Student: The target is a FecR protein domain-containing protein from Alphaproteobacteria: MMPSRATLPPALLPALLAAASTLFGPSAAGAAGVVGRVDKVERQAVAVVEGQSRDMTPTGPVYFSDMIRTGGSSRLEAKLSDGTVLTLGEHAKLTVDEFVYKPERQGGKLGITVARGAFLFVGGKIEGPTGGNVAIRTAVGTLGVRGTTVWGGPIDGGFGVLVLDGLVTVNTPRGRVTLRKGEGTMVYSGRAPQKAAPWPEDRTKRAVATISFTPGR

The starting design is a 71-residue minibinder: MTPNEERQKEIDRLLKELKKLYLELLKELGDPEEALREMKKYIRREVPNSQIAIYLIYMLEKFEKERAARQ

Here is the predicted structure of the unmutated complex.
């Protein structure tokens, strides 16, 4: 048993200062267009908007249409307001292109483009129990997800997709494959996605390492 | 050692320890579903790197599936 909620002090809802801090923050822009928050950064992560860079730091905002970039040996973990968790490895580029979240009904739309690098996606409330609400666009094709924890990124000379939980369809111009929990595929240039199969333990471990933070942090 | 090699070594160490703990818990509880459920709670609580925790849970479920298939 983990009585974790018993360890939290009652938030001094005197959120007096918290409310003031919220209102004090970057004025009108503080709430507008915010789709999530940064949880962790290792080394360098920036958001680029209209050619201007903003350092991404823990607790900082993630805005709709931010082009998020990570540097060498870098990591970023962000949590979207629906509970989706995105983790980026080094040299990554990610944009949240579509974000409609309806908290009262646990639904909406989420569109993400990962133009470079490795990522881990852990689905939130937008995803819901039925598919069709989330699309992850990658350099090789589009992932449709349902109930998902999925890794995607460059590995072993191609683009890999590994499903740790849930169900993923990988749609490329050359073909389509459906992956269930425990299955992955490789997509090589000019070829259809490989047939769904369990990945070797070594490949899976190397994939997870690409989006893991340094131990002890 | 590179950062990714360091991460891989930590993963190997944790997984070895968790498999041993799982087998002891399975022996005590007699039910793989219950033992896995308790192991997941433990991993989520004790492994601060959430990405490694996700992987460890995945590998432990796979370990049990493979163990059960050998019986």
């Amino acid at each position: 048993m983990m009585p974790s909620r018993a360890t939290l002090p009652p938030a001094l809802l005197p959120a007096l200062l918290a409310a003031a801090s919220t209102l004090f923050g970057p004025s009108a822009a503080g709430a507008a267009g915010v789709v999530g928050r940064v949880d962790k950064v290792e080394r360098q992560a920036v958001a680029v908007v209209e050619g201007q860079s903003r350092d991404m730091t823990p607790t900082g905002p993630v805005y709709f249409s931010d082009m998020i970039r990570t540097g060498g040996s870098s990591r970023l973990e962000a949590k979207l307001s629906d509970g989706t968790v995105l983790t980026l490895g080094e040299h990554a580029k990610l944009t949240v292109d579509e974000f409609v979240y309806k908290p009262e009904r646990q639904g909406g739309k989420l569109g993400i483009t990962v133009a470079r690098g490795a990522f881990l996606f852990v689905g939130g409330k937008i995803e819901g129990p039925t598919g069709g609400n989330v699309a992850i666009r990658t350099a090789v094709g589009t992932l449709g997800v349902r109930g998902t924890t999925v890794w995607g990124g460059p590995i072993d000379g191609g683009f890999g997709v590994l499903v740790l939980d849930g169900l993923v369809t990988v749609n490329t111009p050359r073909g389509r494959v459906t992956l269930r929990k425990g299955e992955g595929t490789m997509v090589y240039s000019g070829r259809a996605p490989q047939k769904a199969a369990p990945w070797p333990e070594d490949r899976t471990k190397r994939a997870v390492a690409t989006i893991s933070f340094t131990p002890g942090r | 050692m590179t950062p990714n090699e360091e991460r891989q070594k930590e993963i190997d160490r944790l997984l070895k320890e968790l498999k041993k703990l799982y087998l002891e818990l399975l022996k005590e509880l007699g039910d793989p579903e219950e033992a896995l459920r308790e192991m997941k709670k433990y991993i989520r609580r004790e492994v601060p790197n959430s990405q490694i925790a996700i992987y460890l849970i995945y590998m432990l479920e796979k370990f049990e599936k493979e163990r059960a298939a050998r019986q």

Where do they meet?

Tutor: The binder's helix 3 lies across target strands carrying E77, T87 and L164, and against a target helix running from about E201 to I211. The binder's helix 1 meets that same helix, the loop after it, and target E42 and R75. All the structures and effects here are computed predictions, with no binding measurements behind them.

Student: Each step changes the parent sequence, the best binder so far. How should Q51F rank against it?

Tutor: Below the parent, by prediction. Q51, on helix 3, hydrogen-bonds to target E77 and T87 while nestling against L120, I211 and F213. With phenylalanine, no reliable complex emerges. The site probably needs glutamine's polar tip, despite its greasy surroundings.

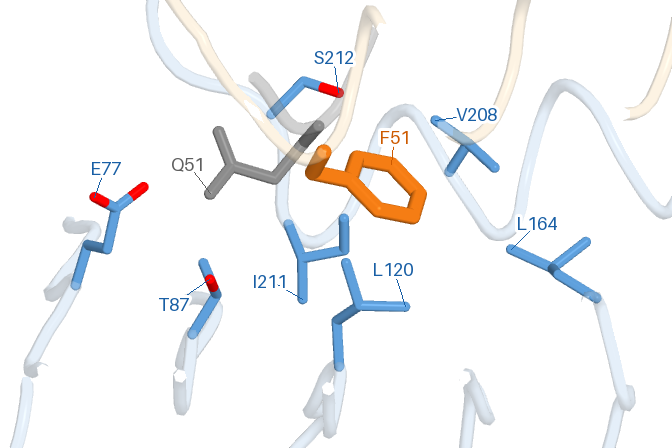
Q51F near target E77, T87 and L120, with the old side chain gray, the new one orange and target residues blue. Throughout, dashed lines are the polar contacts of just the one model drawn; a bond that most other predictions lack is treated as absent in the text.

Student: Does Q8W favour binding or disfavour it?

Tutor: Neither, the prediction suggests. Q8, on helix 1, rests against target K205 and R206, whereas tryptophan covers K205, V208 and A209. Nearby, binder N4 and R7 lose some polar contacts, which may cancel any benefit from the ring.

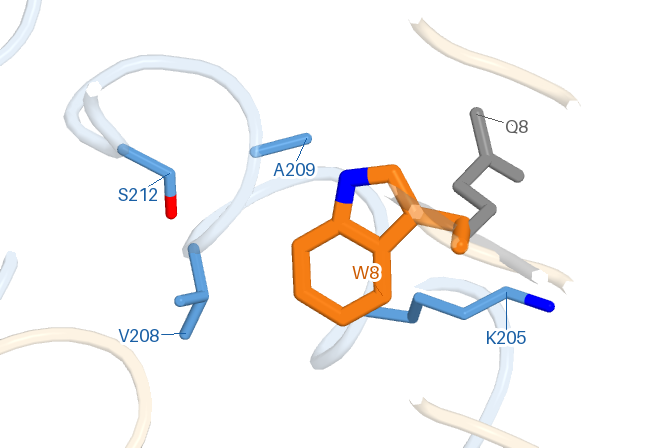
Q8W beside target K205, V208 and A209.

Student: Does Q8M retain less affinity than the parent?

Tutor: No, its predicted affinity is about the same. Methionine keeps the contacts with target K205 and R206 and adds A209, so glutamine's amide seems dispensable here.

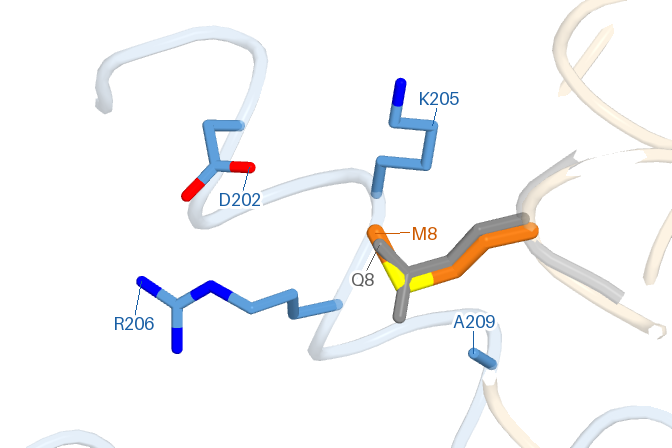
Q8M with target K205, R206 and A209.

Student: True or false: E6L with R7K would cost some binding.

Tutor: True, binding is predicted to fall. On helix 1, E6 only grazes target T214 and P215, but R7 makes a salt bridge to target E42 and hydrogen bonds to T214 and the S212 backbone. The variant has no dependable placement. Lysine may be unable to reproduce that network, though either change could be responsible.

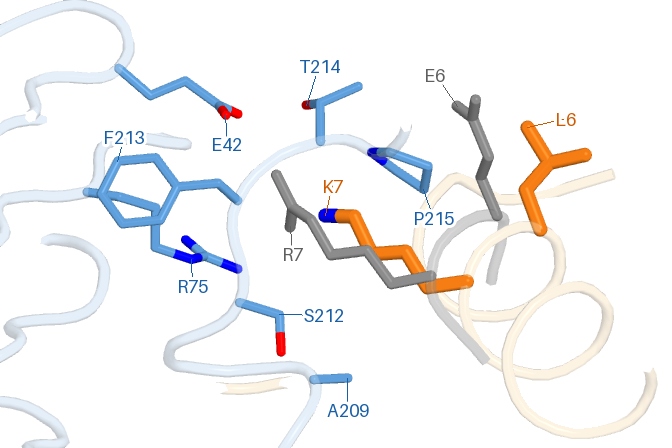
E6L and R7K near target E42, S212, T214 and P215.

Student: Is binding gained or reduced with Q51H?

Tutor: Reduced, in the model, and again the binder cannot be placed with confidence. Histidine can form hydrogen bonds, so polarity alone appears insufficient. Glutamine's reach and flexibility probably matter for meeting both target E77 and T87.

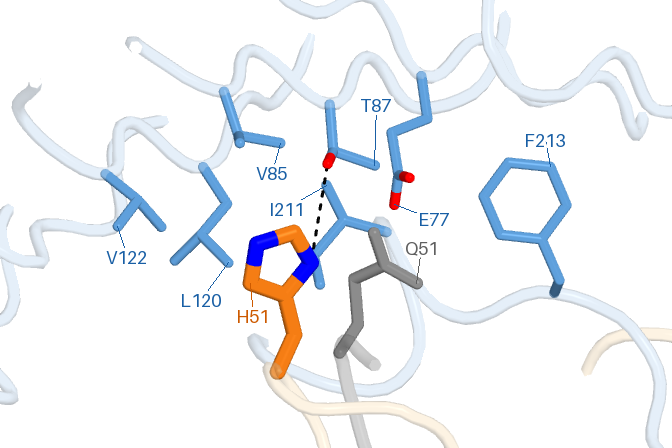
Q51H among target E77, T87 and F213.

Student: Tighter or looser after S50R with Y58F?

Tutor: Much tighter, by prediction, and this becomes the parent sequence. Both lie on helix 3. S50 hydrogen-bonds to target E77; arginine makes salt bridges to D39 and E77 and leans on V85, despite the target's positive K79 nearby. F58 gives up tyrosine's hydrogen bond to the target G182 backbone, stays against L164 and G182, and adds T204. Binder K62 also gains a hydrogen bond to the target W199 backbone. Charge pairing is an attractive explanation, but this step cannot divide the credit.

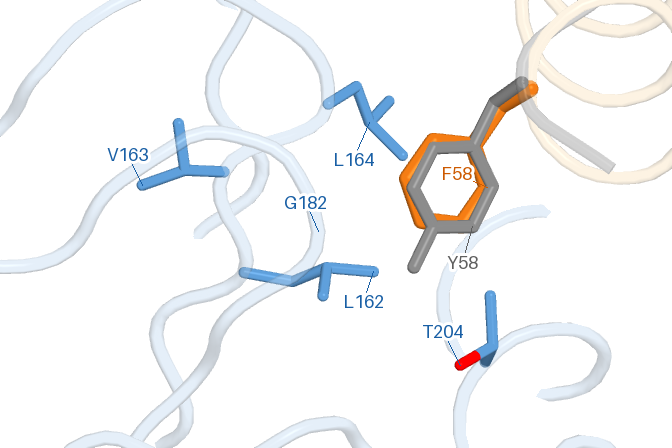
Y58F beside target L164, G182 and T204.

Student: Where does N49V with M59H rank against that new parent?

Tutor: Far below it in predicted binding. N49, in the loop before helix 3, hydrogen-bonds to the backbone of target F213, while valine merely touches that residue. H59 keeps methionine's contact with target E201 and adds T204. Meanwhile, binder R50, F58 and K62 lose their respective contacts with target D39, T204 and W199. The disturbance seems to spread along helix 3, and neither change can be singled out.

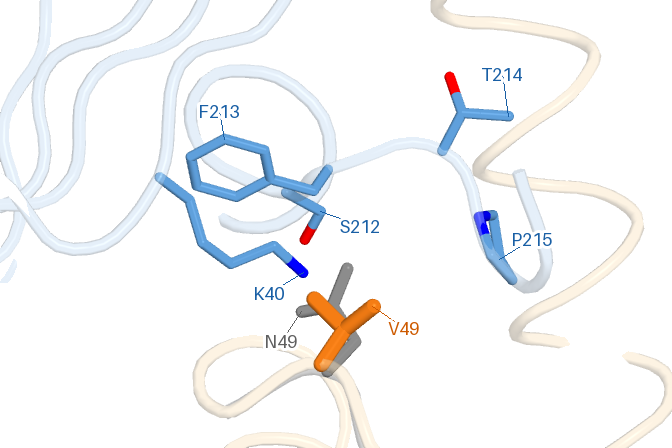
N49V next to target S212, F213 and T214.

Student: Is Q8E with I54L favourable or unfavourable?

Tutor: Neither, as modelled. In this parent Q8 touches target A209, and glutamate also reaches K205 and R206, whose positive charges should suit it. On helix 3, position 54 stays at the fringe of target L120, V122 and T149. Neither change is carried forward.

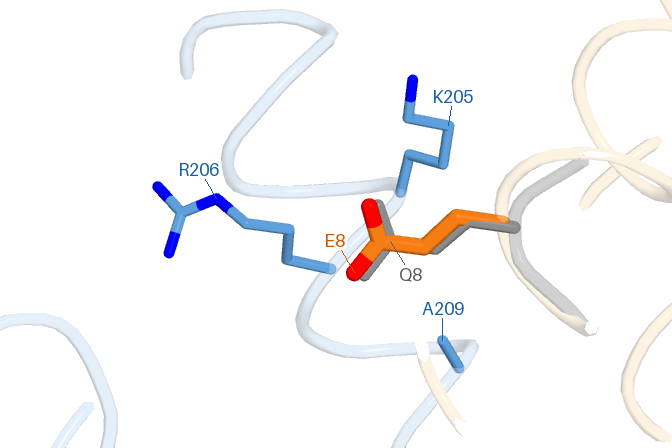
Q8E facing target K205, R206 and A209.

Student: Does N49W hold less affinity?

Tutor: No, it is expected to hold about the same. The hydrogen bond to the target F213 backbone goes, and the ring settles against F213 and P215. Broader packing plausibly pays for the lost bond.

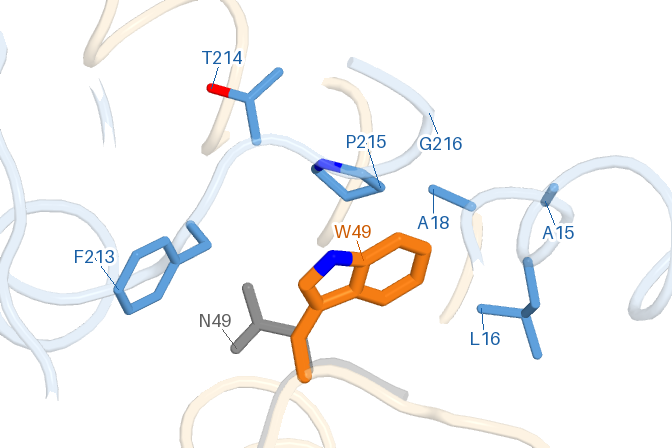
N49W alongside target F213 and P215.

Student: True or false: I54L alone would cost binding.

Tutor: True, the prediction shows a loss. Both side chains only skim target L120, V122 and T149, and leucine loses a faint touch on L164, so the contacts hardly explain it. Since the earlier pair comes out level, Q8E may compensate there.

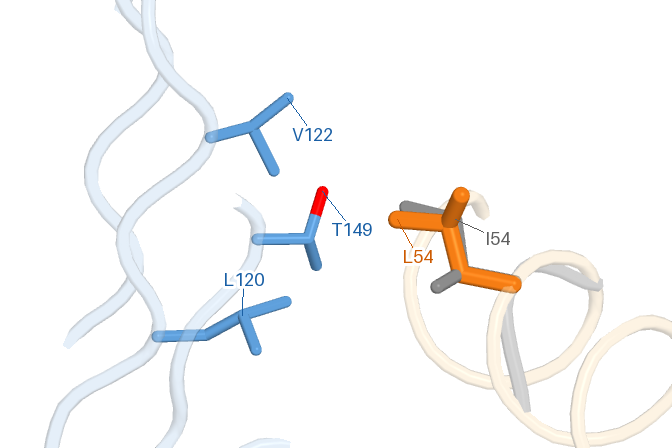
I54L near target L120, V122 and T149.

Student: Does Y55D gain binding or reduce it?

Tutor: It sharply reduces predicted binding. Y55, on helix 3, lies against T204, K205 and V208 of the target helix, and the aspartate variant finds no trustworthy arrangement. A short, charged side chain probably leaves that surface unfilled and is costly to shield from water.

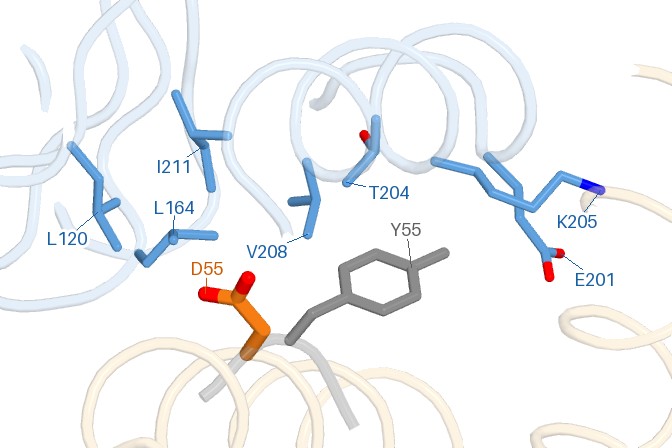
Y55D opposite target T204, K205 and V208.

Student: Tighter or looser with R50K?

Tutor: Far looser, as computed. Arginine bridges to target D39 and E77 and touches V85, whereas lysine holds no lasting contact with the target. New contacts elsewhere, including binder L21 with target L8, do not make up for it. Positive charge alone seems inadequate; arginine's longer reach and broad hydrogen-bonding head probably count.

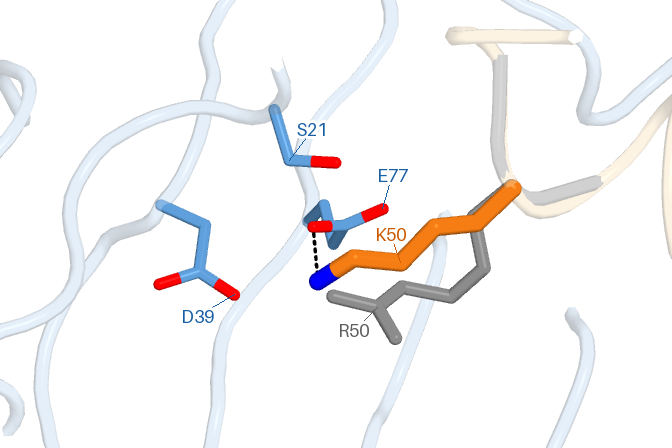
R50K with target D39 and E77.

Student: How does Q8R rank against the parent?

Tutor: Level with it, by prediction. Glutamine's contact with target A209 gives way to a glancing one with K205. Arginine engages so little that its charge apparently goes unpunished beside that lysine.

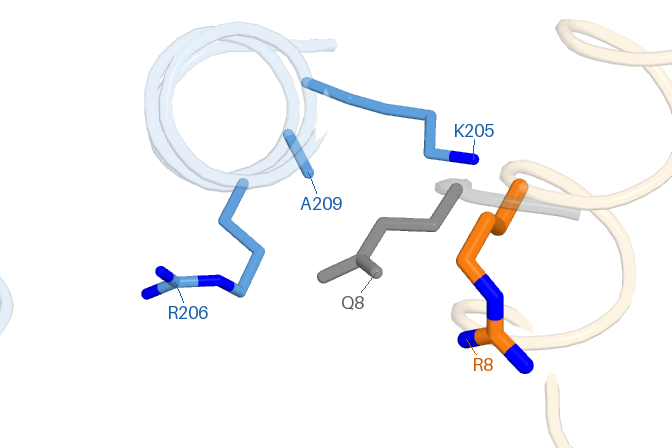
Q8R near target K205, R206 and A209.

Student: Does I11M favour binding or disfavour it?

Tutor: It strongly favours predicted binding and joins the parent sequence. On helix 1, I11 touches only target K205. Methionine extends to V208 and A209 as well, and binder Q8 regains contact with K205. A longer, unbranched side chain likely reaches a hydrophobic patch that isoleucine cannot cover.

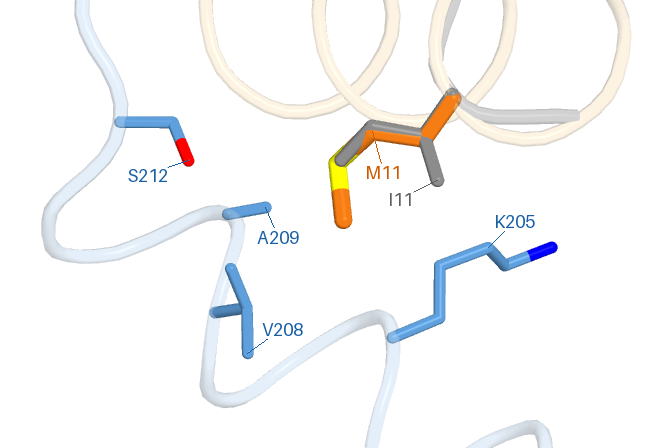
I11M against target K205, V208 and A209.

Student: Does E6R retain less affinity than this parent?

Tutor: No, computed affinity stays about the same. Glutamate only brushes target T214 and P215, and arginine ends up near target R217. Those like charges seem tolerable, perhaps because they sit at the rim where water can screen them.

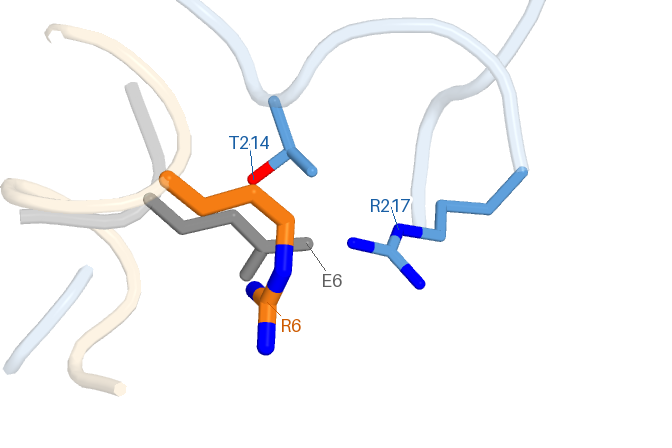
E6R beside target T214 and R217.

Student: True or false: M59R would give up some binding.

Tutor: False; binding is retained in the model. Arginine keeps methionine's contact with target E201 and adds a salt bridge to it, yet earns no place in the parent. A salt bridge often barely repays the cost of taking its charges out of water, which may apply here.

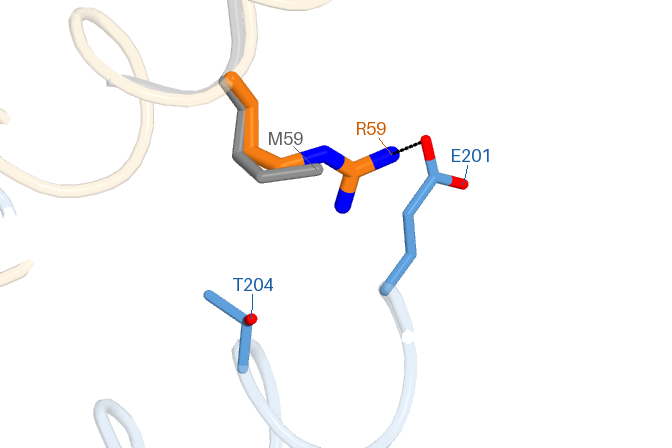
M59R next to target E201 and T204.

Student: Is binding gained or reduced with R7A?

Tutor: Gained, by prediction, and the change is kept. Alanine abandons the salt bridge to target E42 and the hydrogen bonds to S212 and T214, and sits against A209 instead. Binder P3 picks up target S73, while binder I54 loses target T149. Arginine lies close to the target's R75, so removing it may relieve repulsion or crowding. Lost arginine bonds alone therefore seem unlikely to explain E6L with R7K, which keeps the positive charge.

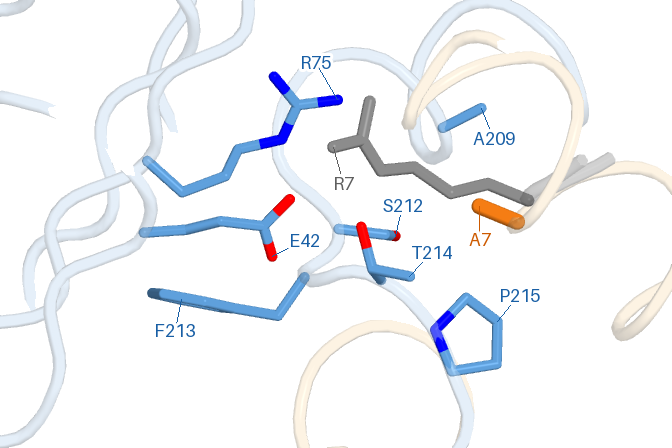
R7A among target E42, R75, A209 and S212.

Student: Tighter or looser after N49Y?

Tutor: Neither, really, in the prediction. Tyrosine trades the hydrogen bond to the target F213 backbone for one to the G216 backbone, and rests on P215. As with tryptophan, it looks like an even exchange.

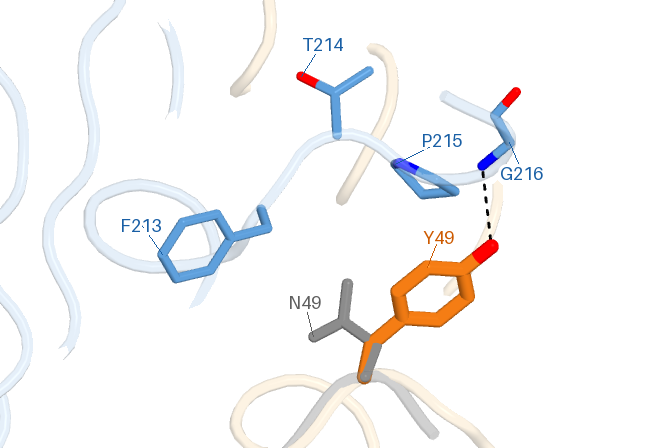
N49Y alongside target F213, P215 and G216.

Student: Which design ranks highest overall?

Tutor: The one carrying R7A, I11M, S50R and Y58F, predicted to bind far better than the start: MTPNEEAQKEMDRLLKELKKLYLELLKELGDPEEALREMKKYIRREVPNRQIAIYLIFMLEKFEKERAARQ

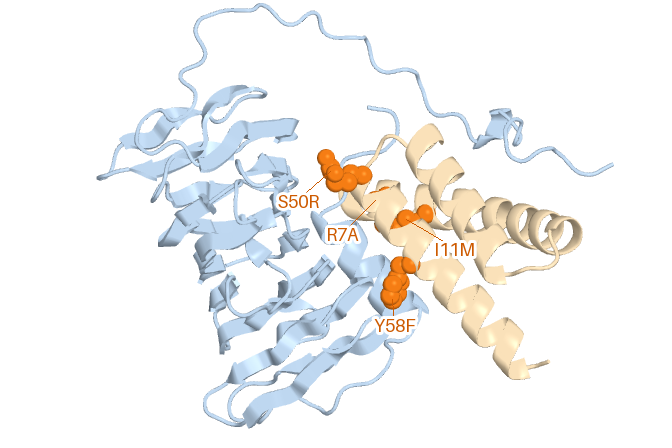
The whole final complex, with the target pale blue, the binder pale orange and the side chains changed by R7A, I11M, S50R and Y58F as orange spheres.

Student: So what does this target want from a binder?

Tutor: On helix 3, the predictions favour arginine at 50 facing target E77, glutamine at 51 bonding to target E77 and T87, and tyrosine at 55 covering the target helix. Isoleucine is preferred to leucine at 54. Phenylalanine at 58 fits against target L164 and T204, although its own contribution is never isolated.

On helix 1, they favour methionine at 11, reaching target V208 and A209, and a small, neutral alanine at 7. Binder position 8 accepts varied side chains, 6 and 59 tolerate arginine, and 49 takes asparagine or a large aromatic ring, all without clear gain.

They argue against phenylalanine or histidine at 51, aspartate at 55 and lysine at 50, and against the pairs E6L with R7K and N49V with M59H. At the centre of this site, predicted binding seems to depend on a side chain's exact reach and shape, so even a swap that keeps its charge or polarity can be costly.